# Side-chain edits at a nanobody interface with a cofactor biosynthesis protein

The starting design is a 122-residue nanobody (VHH) set against a dinitrogenase iron-molybdenum cofactor biosynthesis protein from Desulfovibrionaceae, possibly a single domain of it. All structures and binding outcomes here are computed, and none comes from an experiment.

Target sequence: MQQRILIPILDNEIAPRFDLATDVLIISLVWVDGKIVDREDKVVVLDHPSPEAVCRLVIVHTVNTVICGGIEGEYYDFLVWKGAEVIDDVVGSTADAMSVLLAGELESGMILQRGDSW

Starting nanobody: QVQLQESGGGSVQPGGSLTLSCAASGYTSSLWLMGWFRQAPGKENEGVAAITLSNGRITYADSVKGRFTISRDNAKDTVYLRMNSLKPEDTAIYYCASRGSFRAYFPGGWYWGQGTQVTVSS

Predicted complex (target, then binder):
């Protein structure tokens, strides 16, 4: 069973703005018997910021979940109509976001700090 | 599994009103979306109205804004679609739809009701 997560990024962080990102991380997970048995990360680089292109990637890759920062309502609604769950207004690294997501705890509006903490 | 049970369809004259309801049962704790889609003869299935269950955000198709209102009874896992000022082009089979979150190890996918006919006679 495959799960796909899309995250617009800036370096290793969730991009603050969905509409200004040019790098898009797509994480593909393979589940067997409730356990992750494989993971593939791919970064798609856009020539320029294009929220329309990011939305197309969600469709083409059959993305289940979008993790992003600020997103304009028209793109949010489009993704919802296509059946992608949008977890927006998240601040932090992509690694922290994935850890919290897979624990079932990621919610819109979270500030993910000190995932490397003490 | 999740089951969706619709009610409230029927025939009305242009300008009339109908209210549809949809009750979800089964493993409903994993649902993040409930809403309504419709399919008119010879047309593709289109979204009508939806509510995101975690935050209550509501989305409408442009063609129904100002005329249709979606609402939710949180205590009963039930959503309603109040359709006012109905037009002949609103004639379609209306489907309740819901979507589960993959984060709960629940297979992602659409859950559909059987559909209820809404007919607006010209």
């Amino acid at each position: 069973m495959q799960q796909r997560i899309l995250i617009p990024i800036l370096d290793n962080e969730i991009a603050p703005r969905f509409d200004l990102a040019t790098d898009v991380l797509i994480i593909s997970l393979v589940w067997v018997d409730g356990k992750i048995v494989d993971r593939e990360d791919k970064v798609v680089v856009l020539d320029h910021p294009s929220p329309e292109a990011v939305c197309r990637l969600v469709i083409v890759h059959t993305v289940n979940t979008v993790i992003c920062g600020g997103i304009e309502g028209e793109y949010y609604d489009f993704l919802v109509w296509k059946g992608a769950e949008v977890i927006d207004d998240v601040v932090g690294s992509t690694a922290d976001a994935m850890s919290v997501l897979l624990a079932g705890e990621l919610e819109s509006g979270m500030i993910l700090q000190r995932g490397d903490s003490w | 599994q999740v089951q969706l049970q619709e009610s409230g369809g029927g025939s009305v004259q242009p300008g009339g009103s109908l209210t549809l309801s949809c009750a979800a049962s089964g493993y409903t704790s994993s649902l993040w979306l409930m809403g309504w889609f419709r399919q008119a003869p010879g047309k593709e299935n289109e979204g009508v109205a939806a509510i995101t269950l975690s935050n209550g955000r509501i989305t409408y198709a442009d063609s129904v804004k100002g005329r249709f209102t979606i609402s939710r009874d949180n205590a009963k896992d039930t959503v309603y679609l109040r359709m006012n000022s109905l037009k002949p082009e609103d004639t379609a089979i209306y489907y309740c739809a819901s979507r589960g979150s993959f984060r709960a190890y629940f297979p992602g996918g659409w859950y559909w009701g059987q559909g209820t006919q809404v007919t607006v006679s010209s």

Numbering is sequential along each chain, not by an antibody scheme. The nanobody covers a target helix and the loop and strand that follow it. In CDR1, Trp32 lies across target Val80, Gly83, Ala84 and Glu85, and Leu33 meets Val80. Framework Phe37 and CDR2 residues Ala50 and Thr59 surround target Trp81, while Arg57 and Thr59 make polar contacts with target Asp77. CDR3 reaches target Gly83, Glu85, Trp31 and the N-terminus.

Each design is compared with its parent, the best design up to that point.

## 1. S54R+G108N

Neither Ser54 in CDR2 nor Gly108 in CDR3 has a persistent target contact. Replacing both gives a predicted gain, and this design becomes the parent. Arg54 forms a salt bridge with target Glu85, and Asn108 hydrogen-bonds to target Asn64. Longer polar side chains probably reach partners that were out of range, although the share of each edit is unresolved.

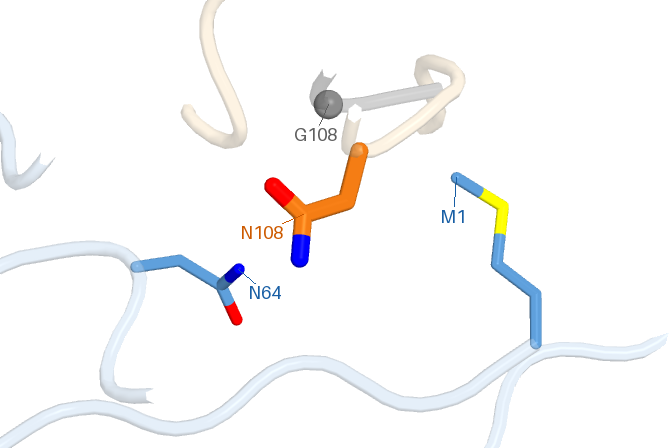
G108N beside target Met1 and Asn64, with the old side chain in gray, the new one in orange and target residues in blue. The close-ups each come from a single predicted structure, whose polar contacts are dashed; the description keeps to bonds found in a majority of the models.

## 2. W110Y

Trp110 in CDR3 rests against target Gly83. With tyrosine, the design ranks far lower, and no reliable pose emerges. Glycine leaves its backbone exposed to a flat ring, and the broad indole may cover it, or support CDR3, in a way that a smaller ring cannot.

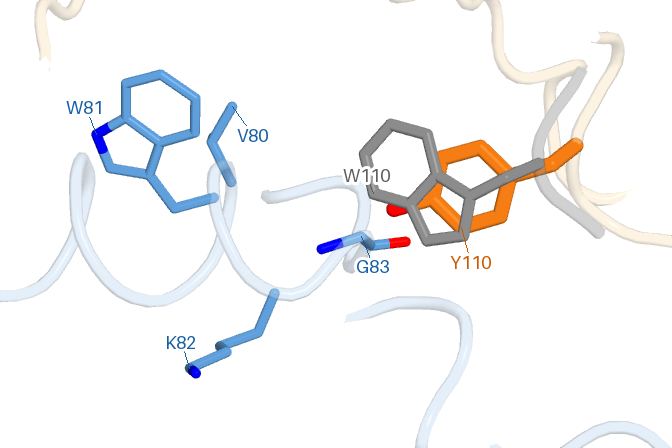
W110Y near target Val80, Trp81, Lys82 and Gly83.

## 3. F102L+R103W

In CDR3, Phe102 contacts target Gln3, while Arg103 pairs with target Glu85 and hydrogen-bonds to the backbone of target Leu106. The prediction is essentially unchanged, so the parent stays. Leu102 touches target Gln3, Ile5 and Leu101, and Trp103 lies against target Gly104. New packing may offset the lost polar bonds, or those bonds may contribute little.

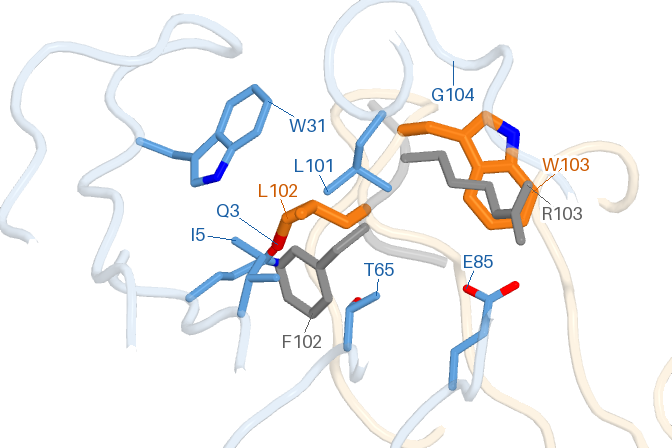
F102L+R103W among target residues including Gln3, Ile5, Glu85, Leu101 and Gly104.

## 4. R103S

Arg103, with its bonds to target Glu85 and Leu106, now changes alone. The design comes out ahead in the prediction and is the new parent. Ser103 only grazes target Met1, so the contacts do not explain the gain. With Arg54 already serving Glu85, another long, flexible cation may cost more to hold in place than it returns.

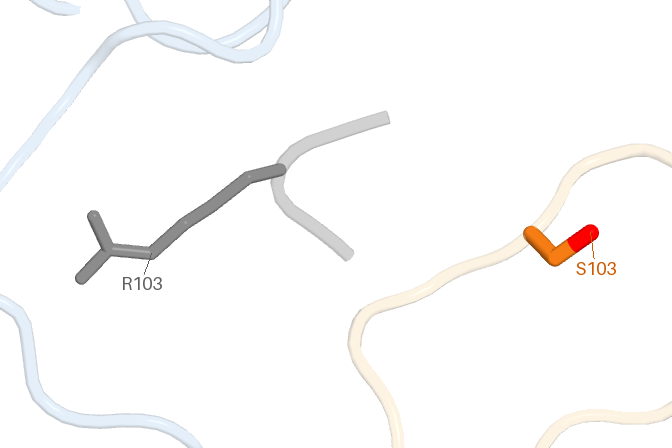
R103S, with the old binder laid onto the new pose and no target residue close enough to draw.

## 5. R54P

Arg54 in CDR2 supplies a salt bridge to target Glu85. The predicted effect of proline is negative. Pro54 makes no lasting target contact, which suggests that the charge pair is useful, though proline may also constrain the loop unfavorably.

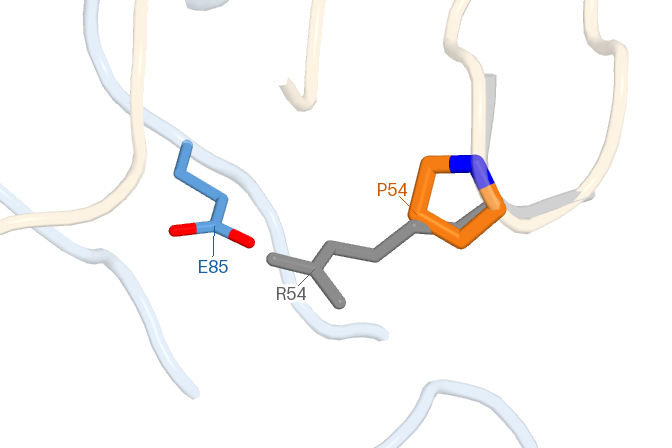
R54P and target Glu85.

## 6. L33I+S103V

Leu33 in CDR1 sits against target Val80, and Ser103 in CDR3 brushes target Met1. Together the edits bring a large predicted loss. Ile33 hardly reaches Val80, and Val103 has no stable contact. Binder Arg57 switches from target Asp77 to Asp88, while the Trp32 contact with target Gly83 and the Ser101 bond to target Glu85 disappear. Such scattered changes suggest a shifted pose.

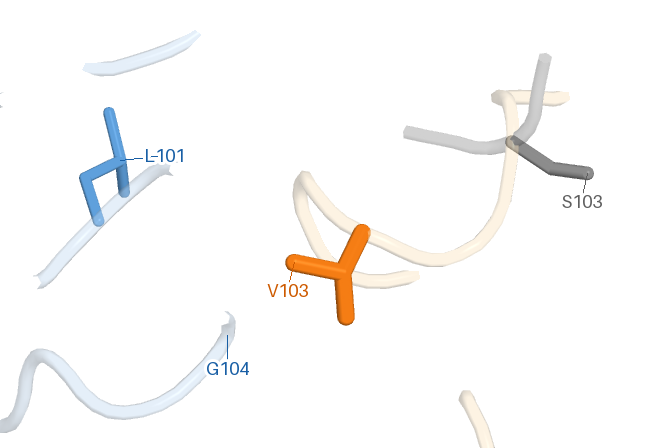
S103V near target Leu101 and Gly104, with the old binder laid onto the new pose.

## 7. L33I

Here only Leu33, the neighbor of target Val80, is replaced. The design ranks lower than the parent. Contact with Val80 again fades, and binder Arg57 again trades target Asp77 for Asp88. Isoleucine branches closer to the backbone and probably fits this helix face less well. The steeper fall in design 6 suggests that S103V adds a penalty, at least alongside Ile33.

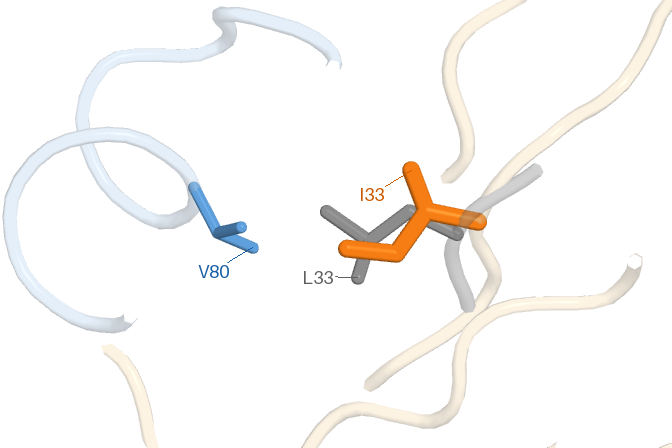
L33I and target Val80.

## 8. A104D

Ala104 in CDR3 touches target Trp31. Aspartate leaves the design behind in the prediction. Asp104 holds no target contact, and binder Ser101 loses its hydrogen bond to target Glu85. A carboxylate is costly to remove from water and is probably a poor partner for an aromatic face.

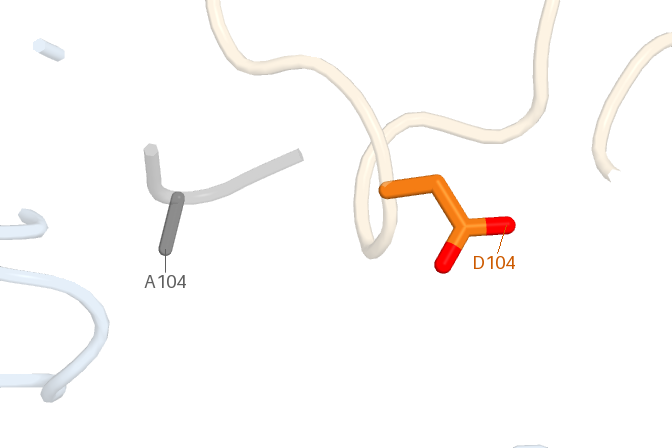
A104D, with the old binder laid onto the new pose and no target residue within drawing range.

## 9. R99W

Arg99 in CDR3 lies against target Gly83 and hydrogen-bonds to its backbone. Tryptophan causes a large predicted loss, and the complex cannot be placed with confidence. A rigid, bulky ring probably cannot follow the path by which a slender side chain reaches that backbone.

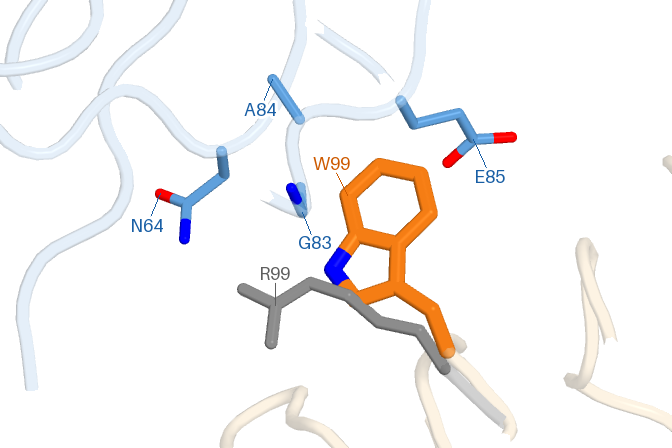
R99W near target Asn64, Gly83, Ala84 and Glu85, with the variant laid onto the earlier design's pose.

## 10. I58L+A104H

Ile58 in CDR2 has no regular target contact, and Ala104 in CDR3 meets target Trp31. The predicted effect is positive, and both edits pass into the new parent. His104 contacts target Trp31 and Gly34, while Leu58 remains unengaged. Elsewhere, binder Asn55 gains a hydrogen bond to target Tyr76, and Phe102 reaches target Asn64. The imidazole plausibly covers more surface than a methyl group, but an indirect contribution from Leu58 cannot be excluded.

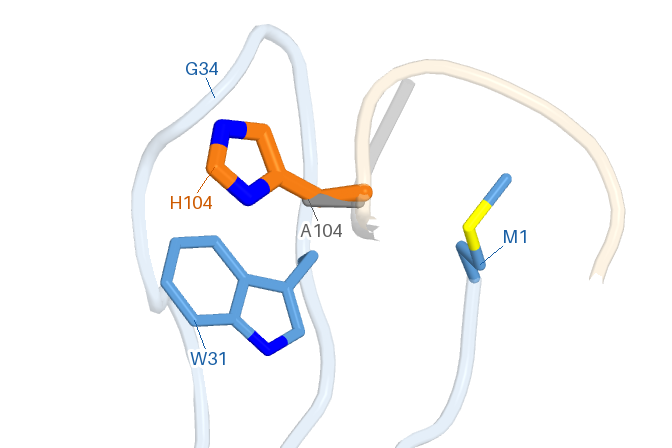
A104H with target Met1, Trp31 and Gly34.

## 11. W32F

Trp32 in CDR1 spans target Val80, Gly83, Ala84 and Glu85. With phenylalanine, the design ranks lower. Phe32 keeps Ala84 and Glu85 but lets go of Val80 and Gly83, and the bond from binder Asn55 to target Tyr76 is lost. The smaller ring appears too short to bridge the helix end and the strand.

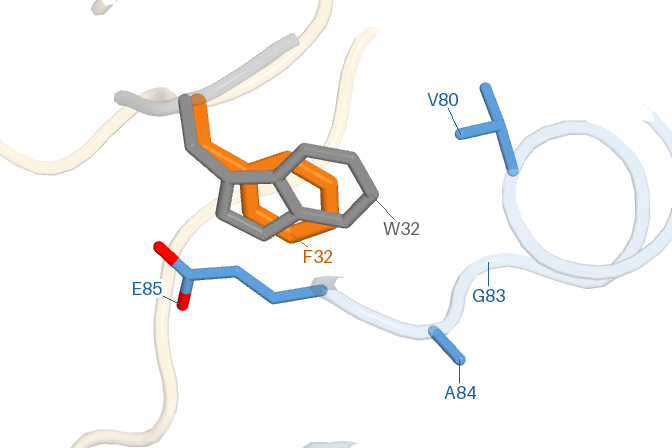
W32F against target Val80, Gly83, Ala84 and Glu85.

## 12. H104S+Y105G

In CDR3, His104 contacts target Trp31 and Gly34, whereas Tyr105 has no consistent contact in this parent. The result is a predicted loss. Ser104 only skims its former partners, Gly105 lightly touches target Met1 and Trp31, and binder Asn55 releases target Tyr76. Reduced packing and a looser loop are both plausible causes.

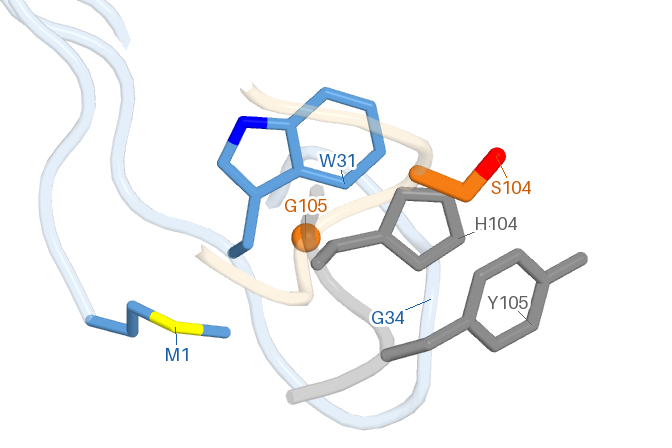
H104S+Y105G near target Met1, Trp31 and Gly34.

## 13. F102N

Phe102 in CDR3 now nestles among target Met1, Gln2, Gln3, Trp31 and Asn64. The asparagine design comes out behind in the prediction. Asn102 holds none of these contacts, binder His104 leaves target Trp31, and Asn55 loses target Tyr76, although Arg54 adds packing against target Glu85. The site seems to prefer hydrophobic bulk, consistent with the tolerance of leucine in design 3.

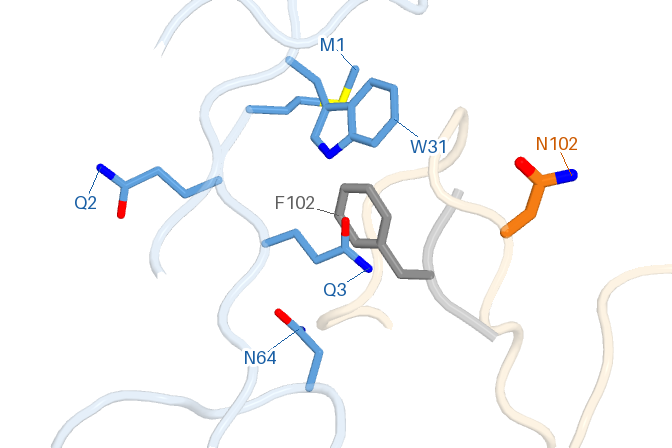
F102N among target Met1, Gln2, Gln3, Trp31 and Asn64.

## 14. W32F+Y105G

Trp32 covers target Val80 and Gly83 through Glu85, while Tyr105 has no sustained target contact. The pair ranks far lower. Phe32 retains only Ala84 and Glu85, and Gly105 grazes target Met1 and Trp31. Binder Pro107 gains target Met1, but His104 loses target Trp31 and Gly34. The loss exceeds that of W32F alone, suggesting that Tyr105 helps hold CDR3 in shape.

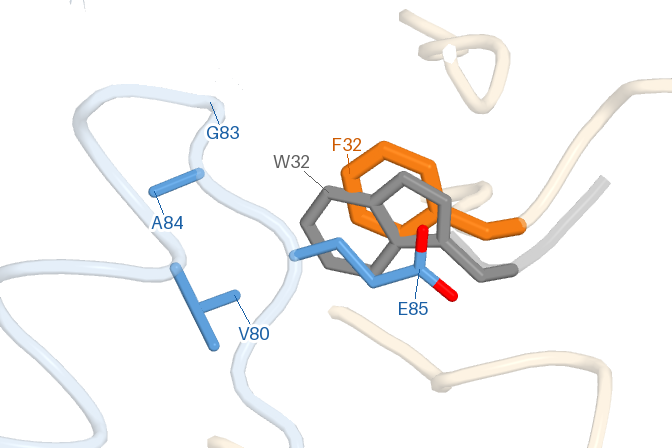
W32F, one edit of the pair, beside target Val80, Gly83, Ala84 and Glu85.

## 15. W32H

Trp32, lying across target Val80, Gly83, Ala84 and Glu85, changes to histidine. The predicted effect is strongly negative, with no dependable pose. Imidazole is smaller and more polar than the ring of either tryptophan or phenylalanine, and probably covers this largely nonpolar patch poorly.

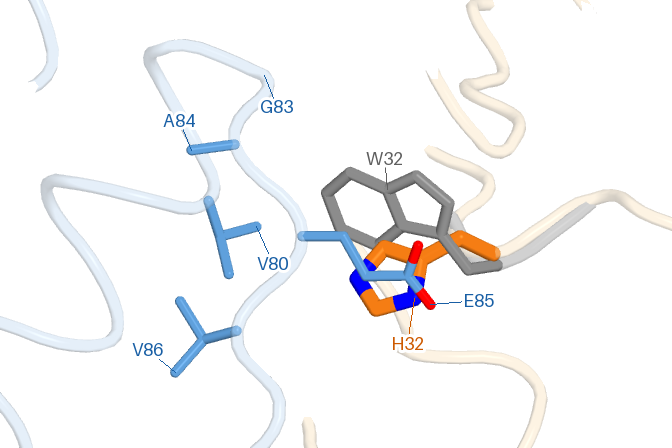
W32H near target Val80 and Gly83 through Val86, with the variant laid onto the earlier design's pose.

## 16. N108L

In this parent, Asn108 in CDR3 no longer bonds to target Asn64 and only brushes target Met1. Leucine brings a predicted loss. Leu108 touches Met1 just as lightly, but binder Phe102 loses target Met1 and Asn64, and Asn55 loses target Tyr76. The effect looks indirect: asparagine, like the original glycine, tolerates backbone turns that leucine disfavors.

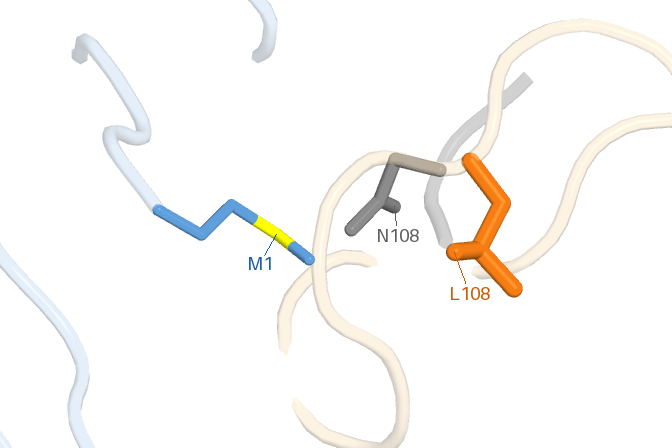
N108L and target Met1.

## 17. F106L

Phe106 in CDR3 makes only a marginal contact with target Met1. With leucine, the design falls far behind in the prediction and has no well-defined pose. So faint a contact does not explain the result. The ring may instead brace CDR3 against the nanobody itself.

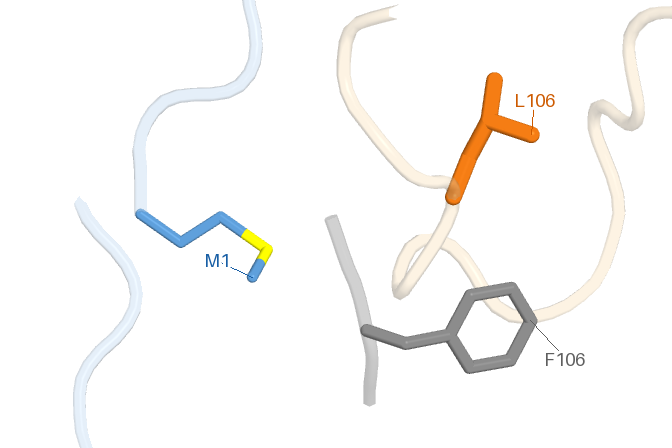
F106L near target Met1, with the variant laid onto the earlier design's pose.

## 18. R99K

Arg99 contacts target Gly83 and donates a hydrogen bond to its backbone. The lysine design ranks higher and becomes the parent. Lys99 preserves both interactions, binder Pro107 gains target Met1, and Asn55 gives up target Tyr76. The contacts do not clearly account for the gain, but a slimmer tip may fit more easily at a site that does not accommodate tryptophan.

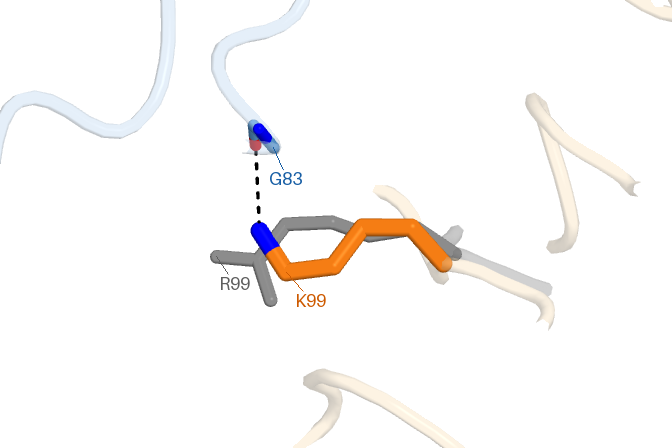
R99K and target Gly83.

## 19. W32F

Trp32 still spans target Val80, Gly83, Ala84 and Glu85, now in the Lys99 parent. Phenylalanine ranks about level, and the parent is retained. As in design 11, Phe32 keeps only Ala84 and Glu85, yet here there is no clear penalty. The cost of the smaller ring apparently depends on context, perhaps because this parent has no Asn55 bond to target Tyr76 left to lose.

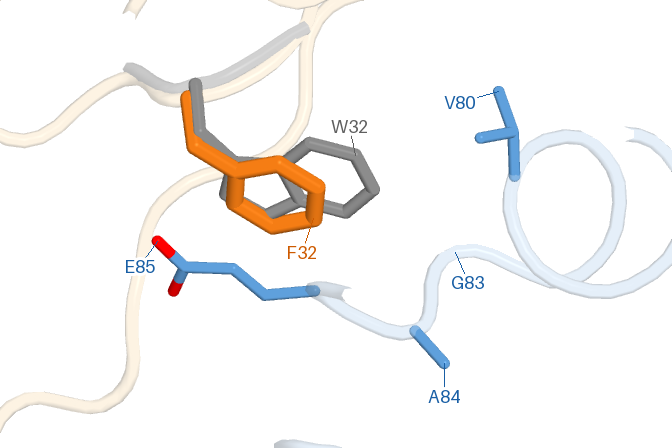
W32F in the Lys99 parent, with target Val80, Gly83, Ala84 and Glu85.

## The final design and what the target favors

Design 18 is the best overall. It carries S54R+I58L+R99K+R103S+A104H+G108N, ranks far higher than the starting design, and has a confidently predicted interface.

Final nanobody: QVQLQESGGGSVQPGGSLTLSCAASGYTSSLWLMGWFRQAPGKENEGVAAITLRNGRLTYADSVKGRFTISRDNAKDTVYLRMNSLKPEDTAIYYCASKGSFSHYFPNGWYWGQGTQVTVSS

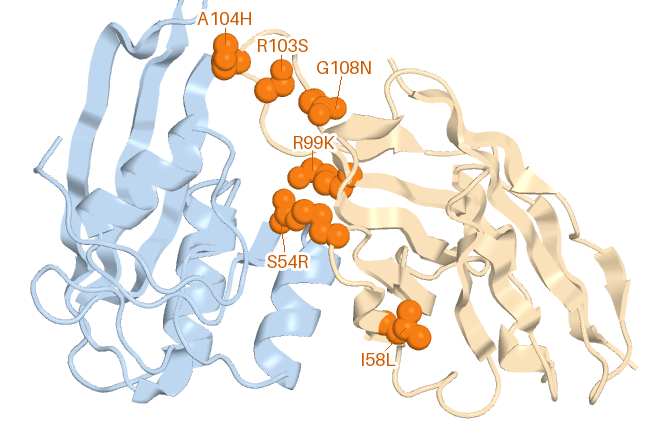
The final complex, with the target in pale blue, the binder in pale orange and side chains that differ from the start as orange spheres.

The predictions favor broad, flat side chains and a slender hydrogen-bond donor around target Val80 through Glu85. On the binder, this means tryptophan at 110, a large aromatic at 32 (tryptophan most reliably), leucine at 33, and lysine ahead of arginine at 99. Arg54 and Ser101 provide polar partners for target Glu85. Binder Phe37, Ala50, Arg57 and Thr59 hold the target helix around Asp77 and Trp81 in both the starting and final models, but their alternatives are untested.

Near the target's N-terminus and Trp31, the predictions favor hydrophobic bulk at binder position 102 and serine at 103. Histidine at 104 also appears to suit this patch, though it was introduced together with Leu58. Tyr105, Phe106 and Asn108 seem worth keeping despite little direct contact, probably because they shape CDR3.

The predictions disfavor smaller rings at 110, histidine at 32, isoleucine at 33, proline at 54, tryptophan at 99, asparagine at 102, aspartate at 104, and leucine at 106 or 108. More contacts are not always better: a salt bridge can be expendable, while a residue that scarcely meets the target can be hard to replace.